Nanobody mutations against an MmcQ-like protein

The target is an MmcQ-like protein, possibly a single domain of it, with this sequence: MDIEQIRDFYLKLDYVSESFPFDDTVLVFKVGSKMFGYIPLDREEPYICLKCDPDRAIDLRAHYDAIEPAYHMNKAHWNGLHLRRGLPRELVLDLVQHSYDLVWRGLTKKERERLKSTASNP

The binder is a 118-residue nanobody that starts as: EVQLVESGGGLVQAGGSLRLSCAASGSDSDPFGSRWYRQAPGKQRELVASINSRGRIKYVDSVKGRFTISRDNAENTLYLQMNSLKPEDTAVYYCWDAVMDDDPVAYWGQGTQVTVSS

Here is the predicted structure of the unmutated complex.
Amino acid sequence: MDIEQIRDFYLKLDYVSESFPFDDTVLVFKVGSKMFGYIPLDREEPYICLKCDPDRAIDLRAHYDAIEPAYHMNKAHWNGLHLRRGLPRELVLDLVQHSYDLVWRGLTKKERERLKSTASNP
Amino acid sequence: EVQLVESGGGLVQAGGSLRLSCAASGSDSDPFGSRWYRQAPGKQRELVASINSRGRIKYVDSVKGRFTISRDNAENTLYLQMNSLKPEDTAVYYCWDAVMDDDPVAYWGQGTQVTVSS
Repeated sequence: MDIEQIRDFYLKLDYVSESFPFDDTVLVFKVGSKMFGYIPLDREEPYICLKCDPDRAIDLRAHYDAIEPAYHMNKAHWNGLHLRRGLPRELVLDLVQHSYDLVWRGLTKKERERLKSTASNP
Repeated sequence: EVQLVESGGGLVQAGGSLRLSCAASGSDSDPFGSRWYRQAPGKQRELVASINSRGRIKYVDSVKGRFTISRDNAENTLYLQMNSLKPEDTAVYYCWDAVMDDDPVAYWGQGTQVTVSS
């Protein structure tokens, strides 16, 4: 998969926003106020960072050379994915959904209700 | 919560040197990226130097060859070595630090005054 395909998939998820919080090389995707995806745009090779259940992250890193702890982030919860090193498309999309679901469930009930209310009130 | 405290500013003659420090506290995470900004009276705050998350360093053209940004991760401290100072370097200097986690956020120091007399 390429970065544009993944970005399109992110933006189809509910309550997702895209931003550059620090500079034009740091592309961040949030659900509500919390980040579920990070794309460094200053790499030679396509790379994404996603949140992951810690036990699942350990298993993924053991099975795939293309999956590693995300540098300068909480390594227990964040994986870095090298998109050109043989990862199956379906696995990448599943890991995007997994990250989104983790972050969504981690929001407060009040925040989730706020997001649903705002989206239904155009 | 991250707190940034600058020090090392002061009054210096043109051609002199100063070393600014920025001590970070209140975070268990390594910094994602660090910057020095400055703001002269009546002007907008401008980037002076940066170290990004991959360790790449950049400077604004007016300070290249004179200023050196560095970081001591063991002391959690950012530095700006300023040599060959000019009156136009007179400004309040601010450090800036980024934290990348579930809520990507940047923090600012209070600023330290640098005054370069002719």

The target's site combines strand residues V26, V28, M35, Y38 and W78 with loop residues, among them P21, F22, D23, D42, R43 and the stretch from Y71 to K75. The binder approaches it with all three CDR loops. Numbering runs sequentially along each chain and follows no antibody scheme.

All structures and binding outcomes here are computed, and none is measured. Each mutant is compared with the parent sequence, meaning the best design at that point.

1. Predicted affinity following D101->N in CDR3 turns out about the same. The aspartate only grazes target M35, whereas the neutral asparagine hydrogen-bonds through its backbone to target N74 and W78. Binder D102 loses its backbone bond to target M35 as other contacts form, so the gains and losses may cancel. The starting design remains the parent.

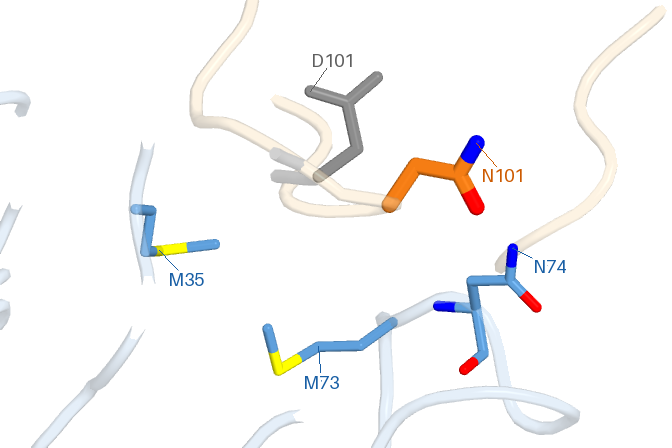
D101->N beside target M35, M73 and N74, with the old side chain in gray, the new one in orange and target residues in blue. Each close-up shows one of several predicted models, with close polar atoms joined by dashes; a bond that most other predictions lack is treated as absent in the text.

2. Given R35->V in CDR1 with S53->R and R54->W in CDR2, the model expects greatly diminished binding. In the parent, binder R35 forms a salt bridge with target D23 and a hydrogen bond to the backbone of target F22, neither of which a valine side chain can supply. Binder S53 bonds to target H72, and binder R54 lies against the like-charged target R43. The mutant cannot be placed reliably, and the loss cannot be assigned to any one mutation.

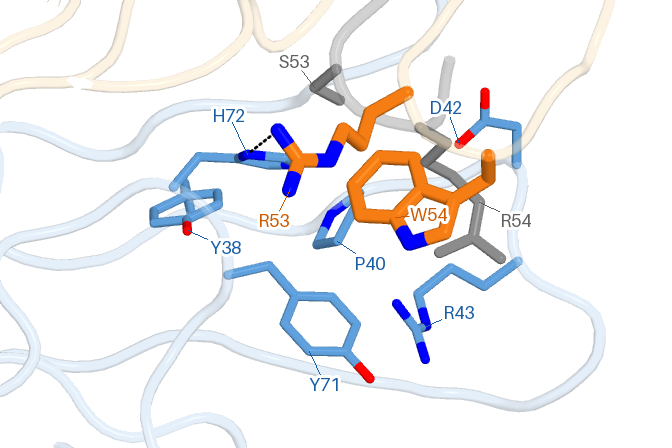
R54->W and S53->R near target D42, R43, Y71 and H72.

3. Relative to the parent sequence, P104->S in CDR3 is predicted to bind far worse. The proline nestles among target P21, F22, V28 and M35, and the serine mutant yields no dependable complex. Serine offers this hydrophobic patch little surface and frees the backbone that proline restrains, and either could matter.

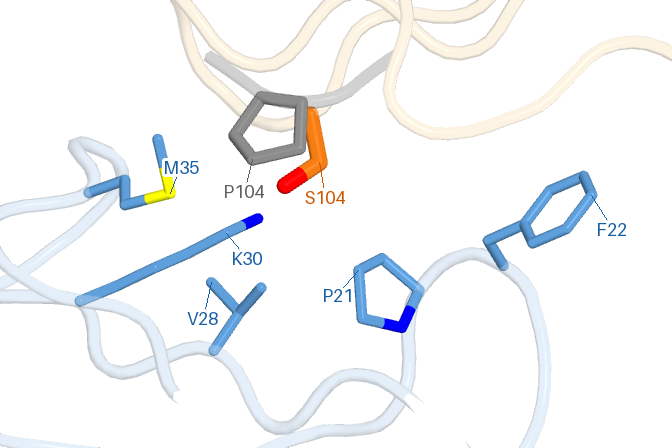
P104->S beside target P21, F22, V28 and M35.

4. With G33->M in CDR1, the modelled binder holds the target more firmly. Glycine makes no lasting contact, and methionine only brushes target D23 and V26. Elsewhere, binder N52, D101 and D102 gain hydrogen bonds to target D42, N74 and W78 respectively, while some other CDR3 contacts fade. The benefit may therefore be indirect, through how the loops settle. This mutant becomes the parent.

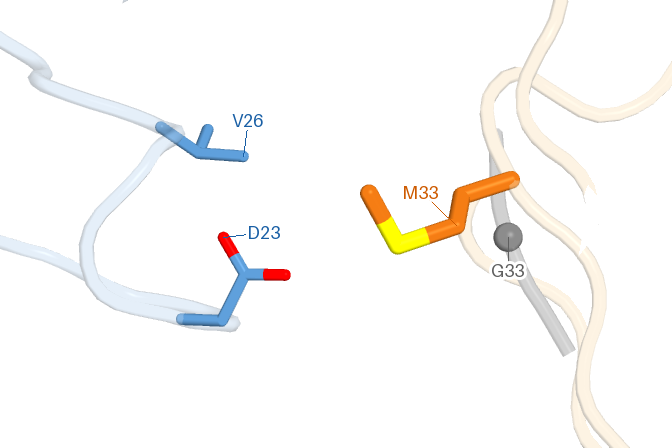
G33->M near target D23 and V26.

5. D102->L in CDR3 makes predicted binding weaker. The aspartate has a salt bridge to target K51, a hydrogen bond to target W78 and contact with target N74. Leucine instead leans on target K34 and bonds through its backbone to target M35, while binder F32 slips off target F22 and Y38. This corner appears to suit a polar side chain, and the parent is kept.

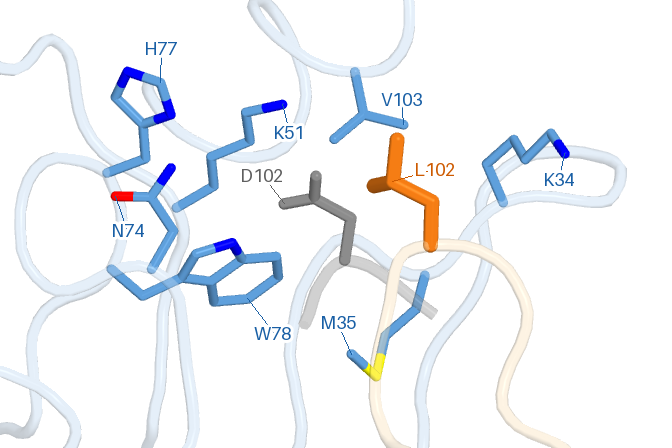
D102->L among target K34, M35, K51, N74 and W78.

6. In terms of predicted binding, F32->Q, S53->T and A106->G together are a large step backward from the parent sequence. Binder F32 rests against target F22, V26 and Y38, whereas glutamine only skims its surroundings. Threonine keeps the contact with target H72, and glycine gives up a faint one with target F22. Losing the aromatic ring is the likeliest cause, though this mutant does not isolate it.

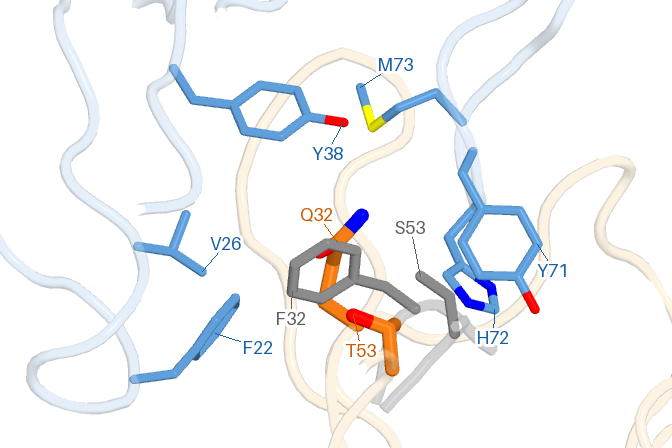
F32->Q and S53->T near target F22, V26, Y38 and H72.

7. Predicted affinity following F32->W, S53->W and D102->T turns out far lower. Both tryptophans reach further, to target P40 from position 32 and target Y71 from position 53. Threonine, however, loses the aspartate's bonds to target K51 and W78, and binder D101 lets go of target N74. The extra bulk may not make up for those polar losses, or may itself be harmful.

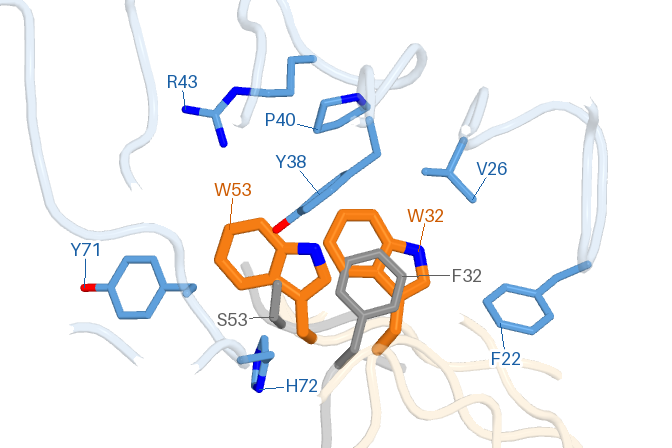
F32->W and S53->W near target F22, Y38, P40, Y71 and H72.

8. Given D103->G in CDR3, the model expects essentially unaltered binding. The aspartate's salt bridge to target K34 and hydrogen bond to the backbone of target M35 disappear, while binder D30 and F32 pick up target H72. The salt bridge seems dispensable, as is common near a protein's surface, where water competes for charges. The parent is unchanged.

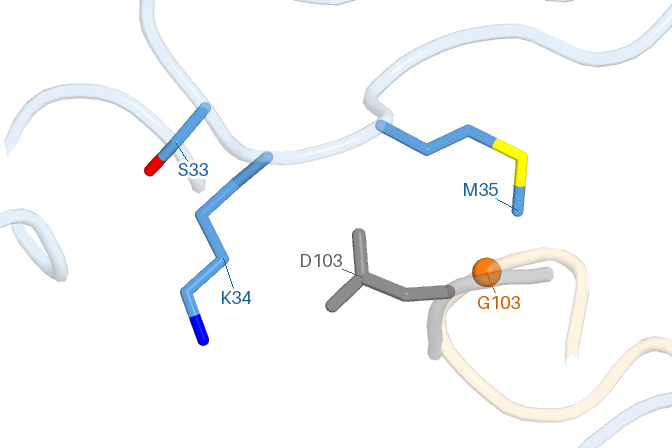
D103->G beside target S33, K34 and M35.

9. Relative to the parent sequence, P31->I in CDR1 is predicted to bind better. Both residues make only glancing contact with target H72, so direct contact does not explain the gain. Removing proline may let CDR1 reseat the binder: binder D101 now hydrogen-bonds to target W78 in place of N74, and binder P104 regains target V28. This mutation is carried forward alongside M33.

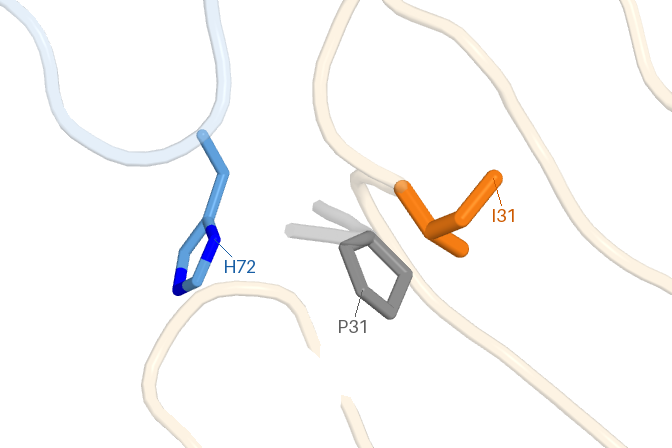
P31->I beside target H72.

10. With I31->D, the modelled binder holds the target far less firmly. Aspartate actually sits closer against target H72, but binder D101 loses its bond to target W78, and binder R54 trades a hydrogen bond to target D42 for a salt bridge. These shifts hardly account for so large a drop. Since proline and isoleucine both fare better, a charge may be poorly tolerated here, and I31 stays.

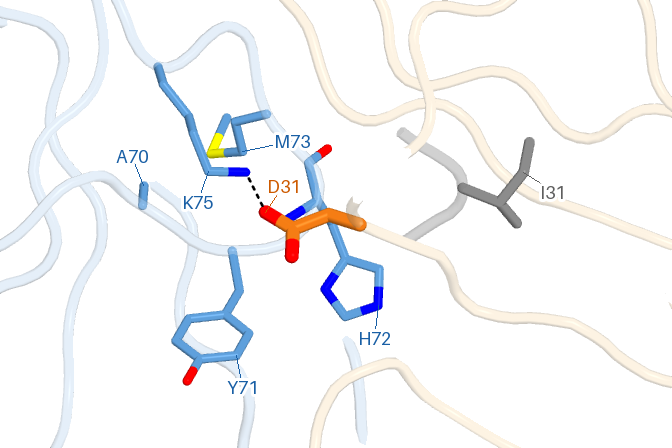
I31->D near target Y71, H72 and M73, with the old binder laid onto the new pose.

11. S53->Y in CDR2 makes predicted binding much the same. Serine's backbone bond to target H72 gives way to hydrogen bonds with target T25 and D42, and the ring also meets target V26 and P40. Meanwhile binder R35 loses its salt bridge to target D23, which may offset the wider footprint. The parent keeps serine.

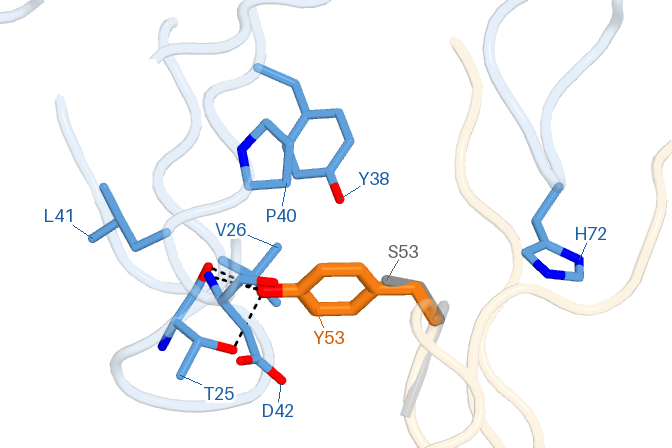
S53->Y among target T25, V26, P40, D42 and H72.

12. In terms of predicted binding, F32->S, R54->E and M100->I together fall far behind the parent sequence. Glutamate turns a like-charge encounter with target R43 into a salt bridge. But serine replaces the ring's broad contact with a hydrogen bond to the backbone of target H72, and isoleucine at CDR3 position 100 gains target F22 while losing V28 and M73. The lost hydrophobic contact plausibly outweighs the charge pairing, although the effects cannot be separated.

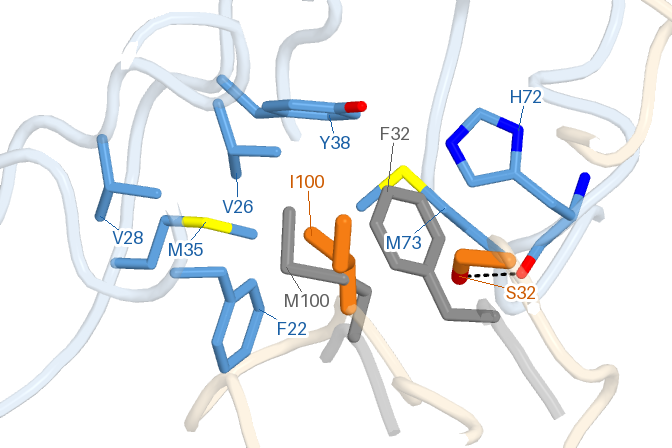
M100->I and F32->S among target F22, V28, M35, Y38, H72 and M73.

13. Predicted affinity following M33->F, S53->H and D101->N turns out roughly unchanged. Phenylalanine keeps methionine's contact with target F22 and adds D23, histidine lies against target H72, and asparagine pairs its backbone with target H72 and N74. Binder R35 loses its salt bridge to target D23 and binder N52 its bond to target D42, so the changes may balance. None is adopted.

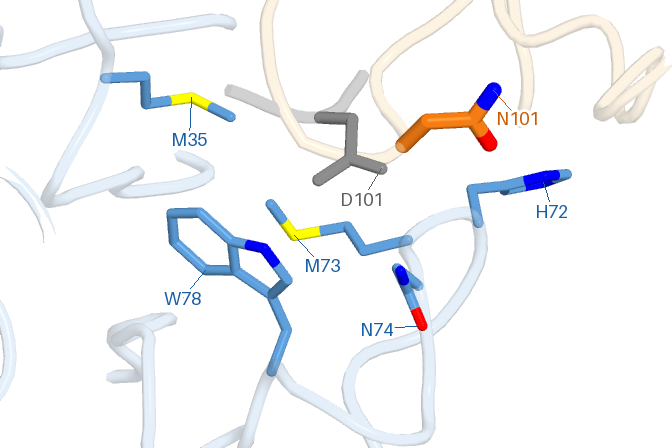
D101->N near target H72, M73, N74 and W78.

14. Given D30->S, F32->G and R56->T, the model expects sharply diminished binding. In the parent, binder D30 touches target H72, binder R56 grazes target D42, and binder F32 spans target F22, V26, Y38 and H72. No trustworthy complex emerges for the mutant. Removing the ring is the natural suspect, but again it does not change alone.

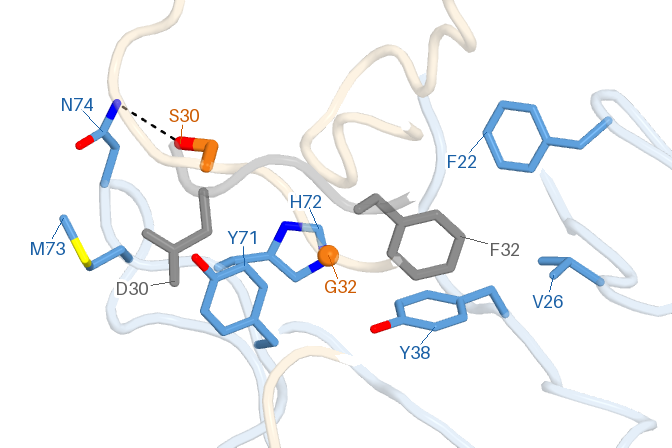
F32->G and D30->S near target F22, V26, Y38 and H72.

15. Relative to the parent sequence, M33->L is predicted to bind worse. Both side chains contact target F22, although binder A106 loses its own contact with that ring. The contacts explain little, and branched leucine may simply fit less well than flexible methionine, which is retained.

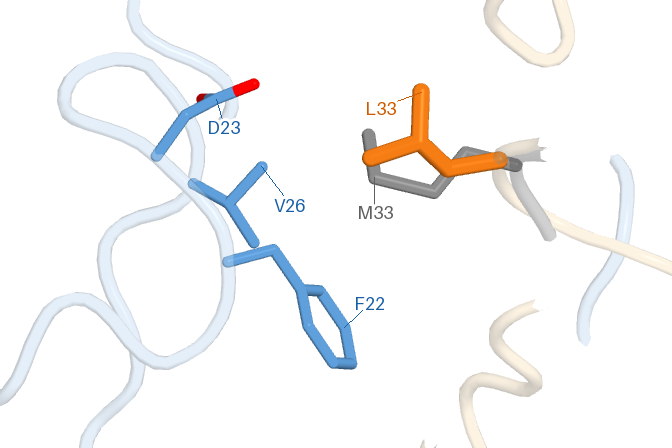
M33->L beside target F22, D23 and V26.

16. With V99->I, D101->N and D103->G in CDR3, the modelled binder holds the target more firmly. Positions 99 and 103 make only faint contact before and after. Position 101 exchanges its bond to target W78 for backbone pairing with target H72 and N74, and its side chain also bonds to the backbone of N74. Binder D102 turns toward target N74 and gives up its salt bridge to target K51. D101->N and D103->G each made little difference alone in earlier parents, so the credit goes to the combination, which becomes the parent.

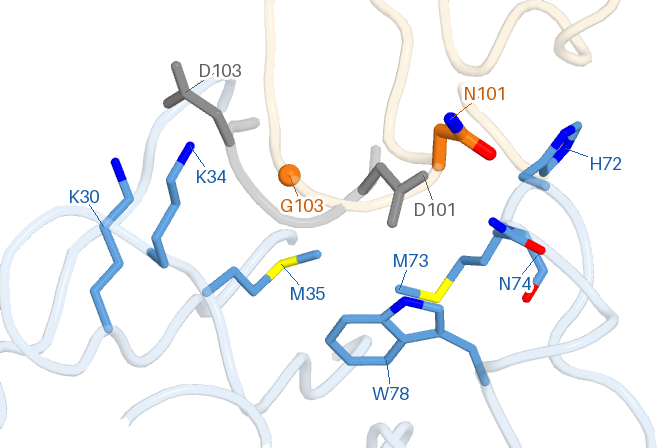
D101->N and D103->G near target M35, H72, N74 and W78.

17. P104->V makes predicted binding much weaker. Valine touches the same target P21, F22, V28 and M35 as proline, yet binder N101 loses its hydrogen bonds to target H72 and N74. Taken with the serine mutant, this suggests that proline shapes CDR3 in a way hydrophobic contact alone cannot replace, and it stays.

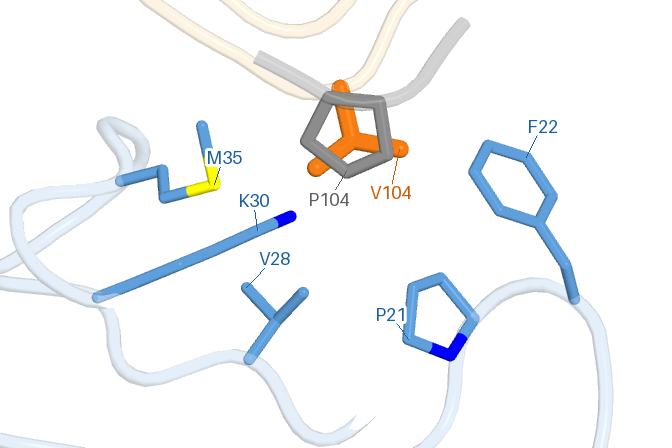
P104->V beside target P21, F22, V28 and M35.

18. In terms of predicted binding, M100->F is a step backward from the parent sequence. Phenylalanine keeps target M35, Y38 and M73 and adds F22, V26 and V28, but binder N101 and D102 each lose a hydrogen bond to target N74. The rigid ring may displace its neighbours where methionine can adapt.

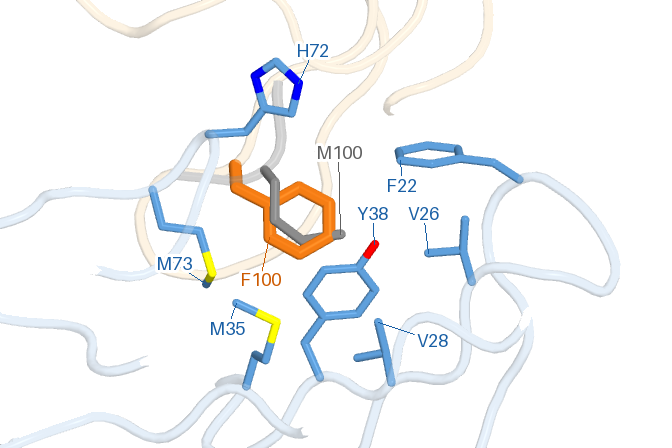
M100->F among target F22, V26, V28, M35, Y38 and M73.

19. Predicted affinity following M33->L, now in the parent with the altered CDR3, again turns out lower. Leucine still meets target F22, but binder F32 loses target Y38 and binder R54 loses target D42. A similar result in both parents supports a preference for methionine over leucine, perhaps through its effect on nearby residues.

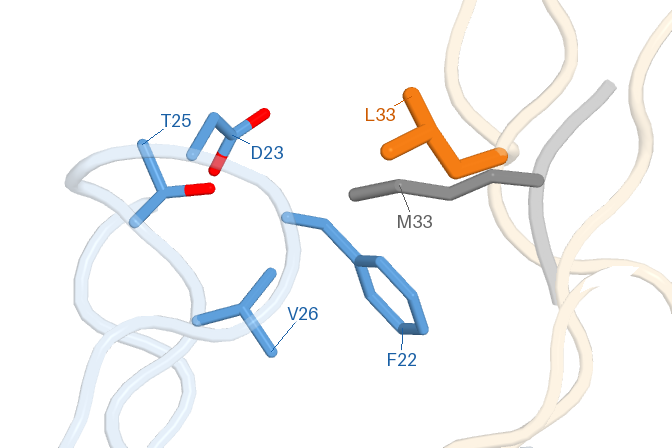
M33->L near target F22, D23, T25 and V26.

The best design is mutant 16, which carries P31->I, G33->M, V99->I, D101->N and D103->G. It is predicted to bind far better than the starting design, with a confidently modelled interface.

Its sequence is: EVQLVESGGGLVQAGGSLRLSCAASGSDSDIFMSRWYRQAPGKQRELVASINSRGRIKYVDSVKGRFTISRDNAENTLYLQMNSLKPEDTAVYYCWDAIMNDGPVAYWGQGTQVTVSS

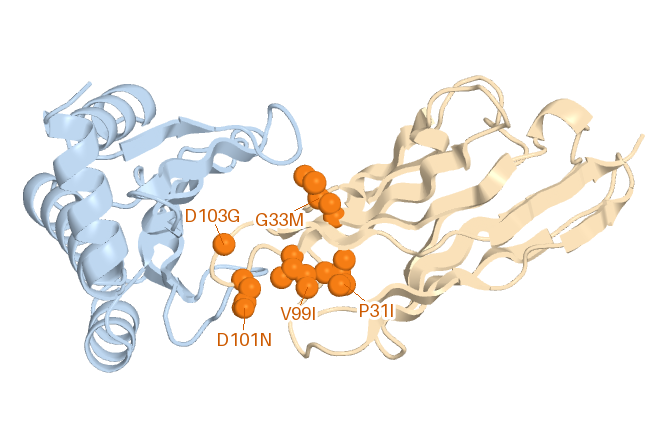
The final complex, with the target in pale blue, the binder in pale orange and side chains that differ from the start as orange spheres.

The predictions favor a binder that covers the hydrophobic patch around target F22, V26, V28, M35 and Y38. Binder F32, M33, W96, A98 and P104 surround target F22, while binder M100 lies against target M35, Y38 and M73. Proline is strongly preferred at 104, flexible methionine at 33 and 100, and isoleucine at 31. Phenylalanine looks safest at 32, since every mutant replacing it scores far worse in the model, though always with other mutations present.

At the polar edge, the predictions favor hydrogen bonds to target H72, N74 and W78, supplied by binder S53, N101 and D102, with binder R35 bonding to the backbone of target F22. Position 53 also accepts tyrosine, and position 103 needs no side chain. The changes to avoid are aspartate at 31, leucine at 33 or 102, phenylalanine at 100, and serine or valine at 104. Added bulk or a new salt bridge is no assurance of better predicted binding, especially when it disturbs the way CDR3 meets target N74.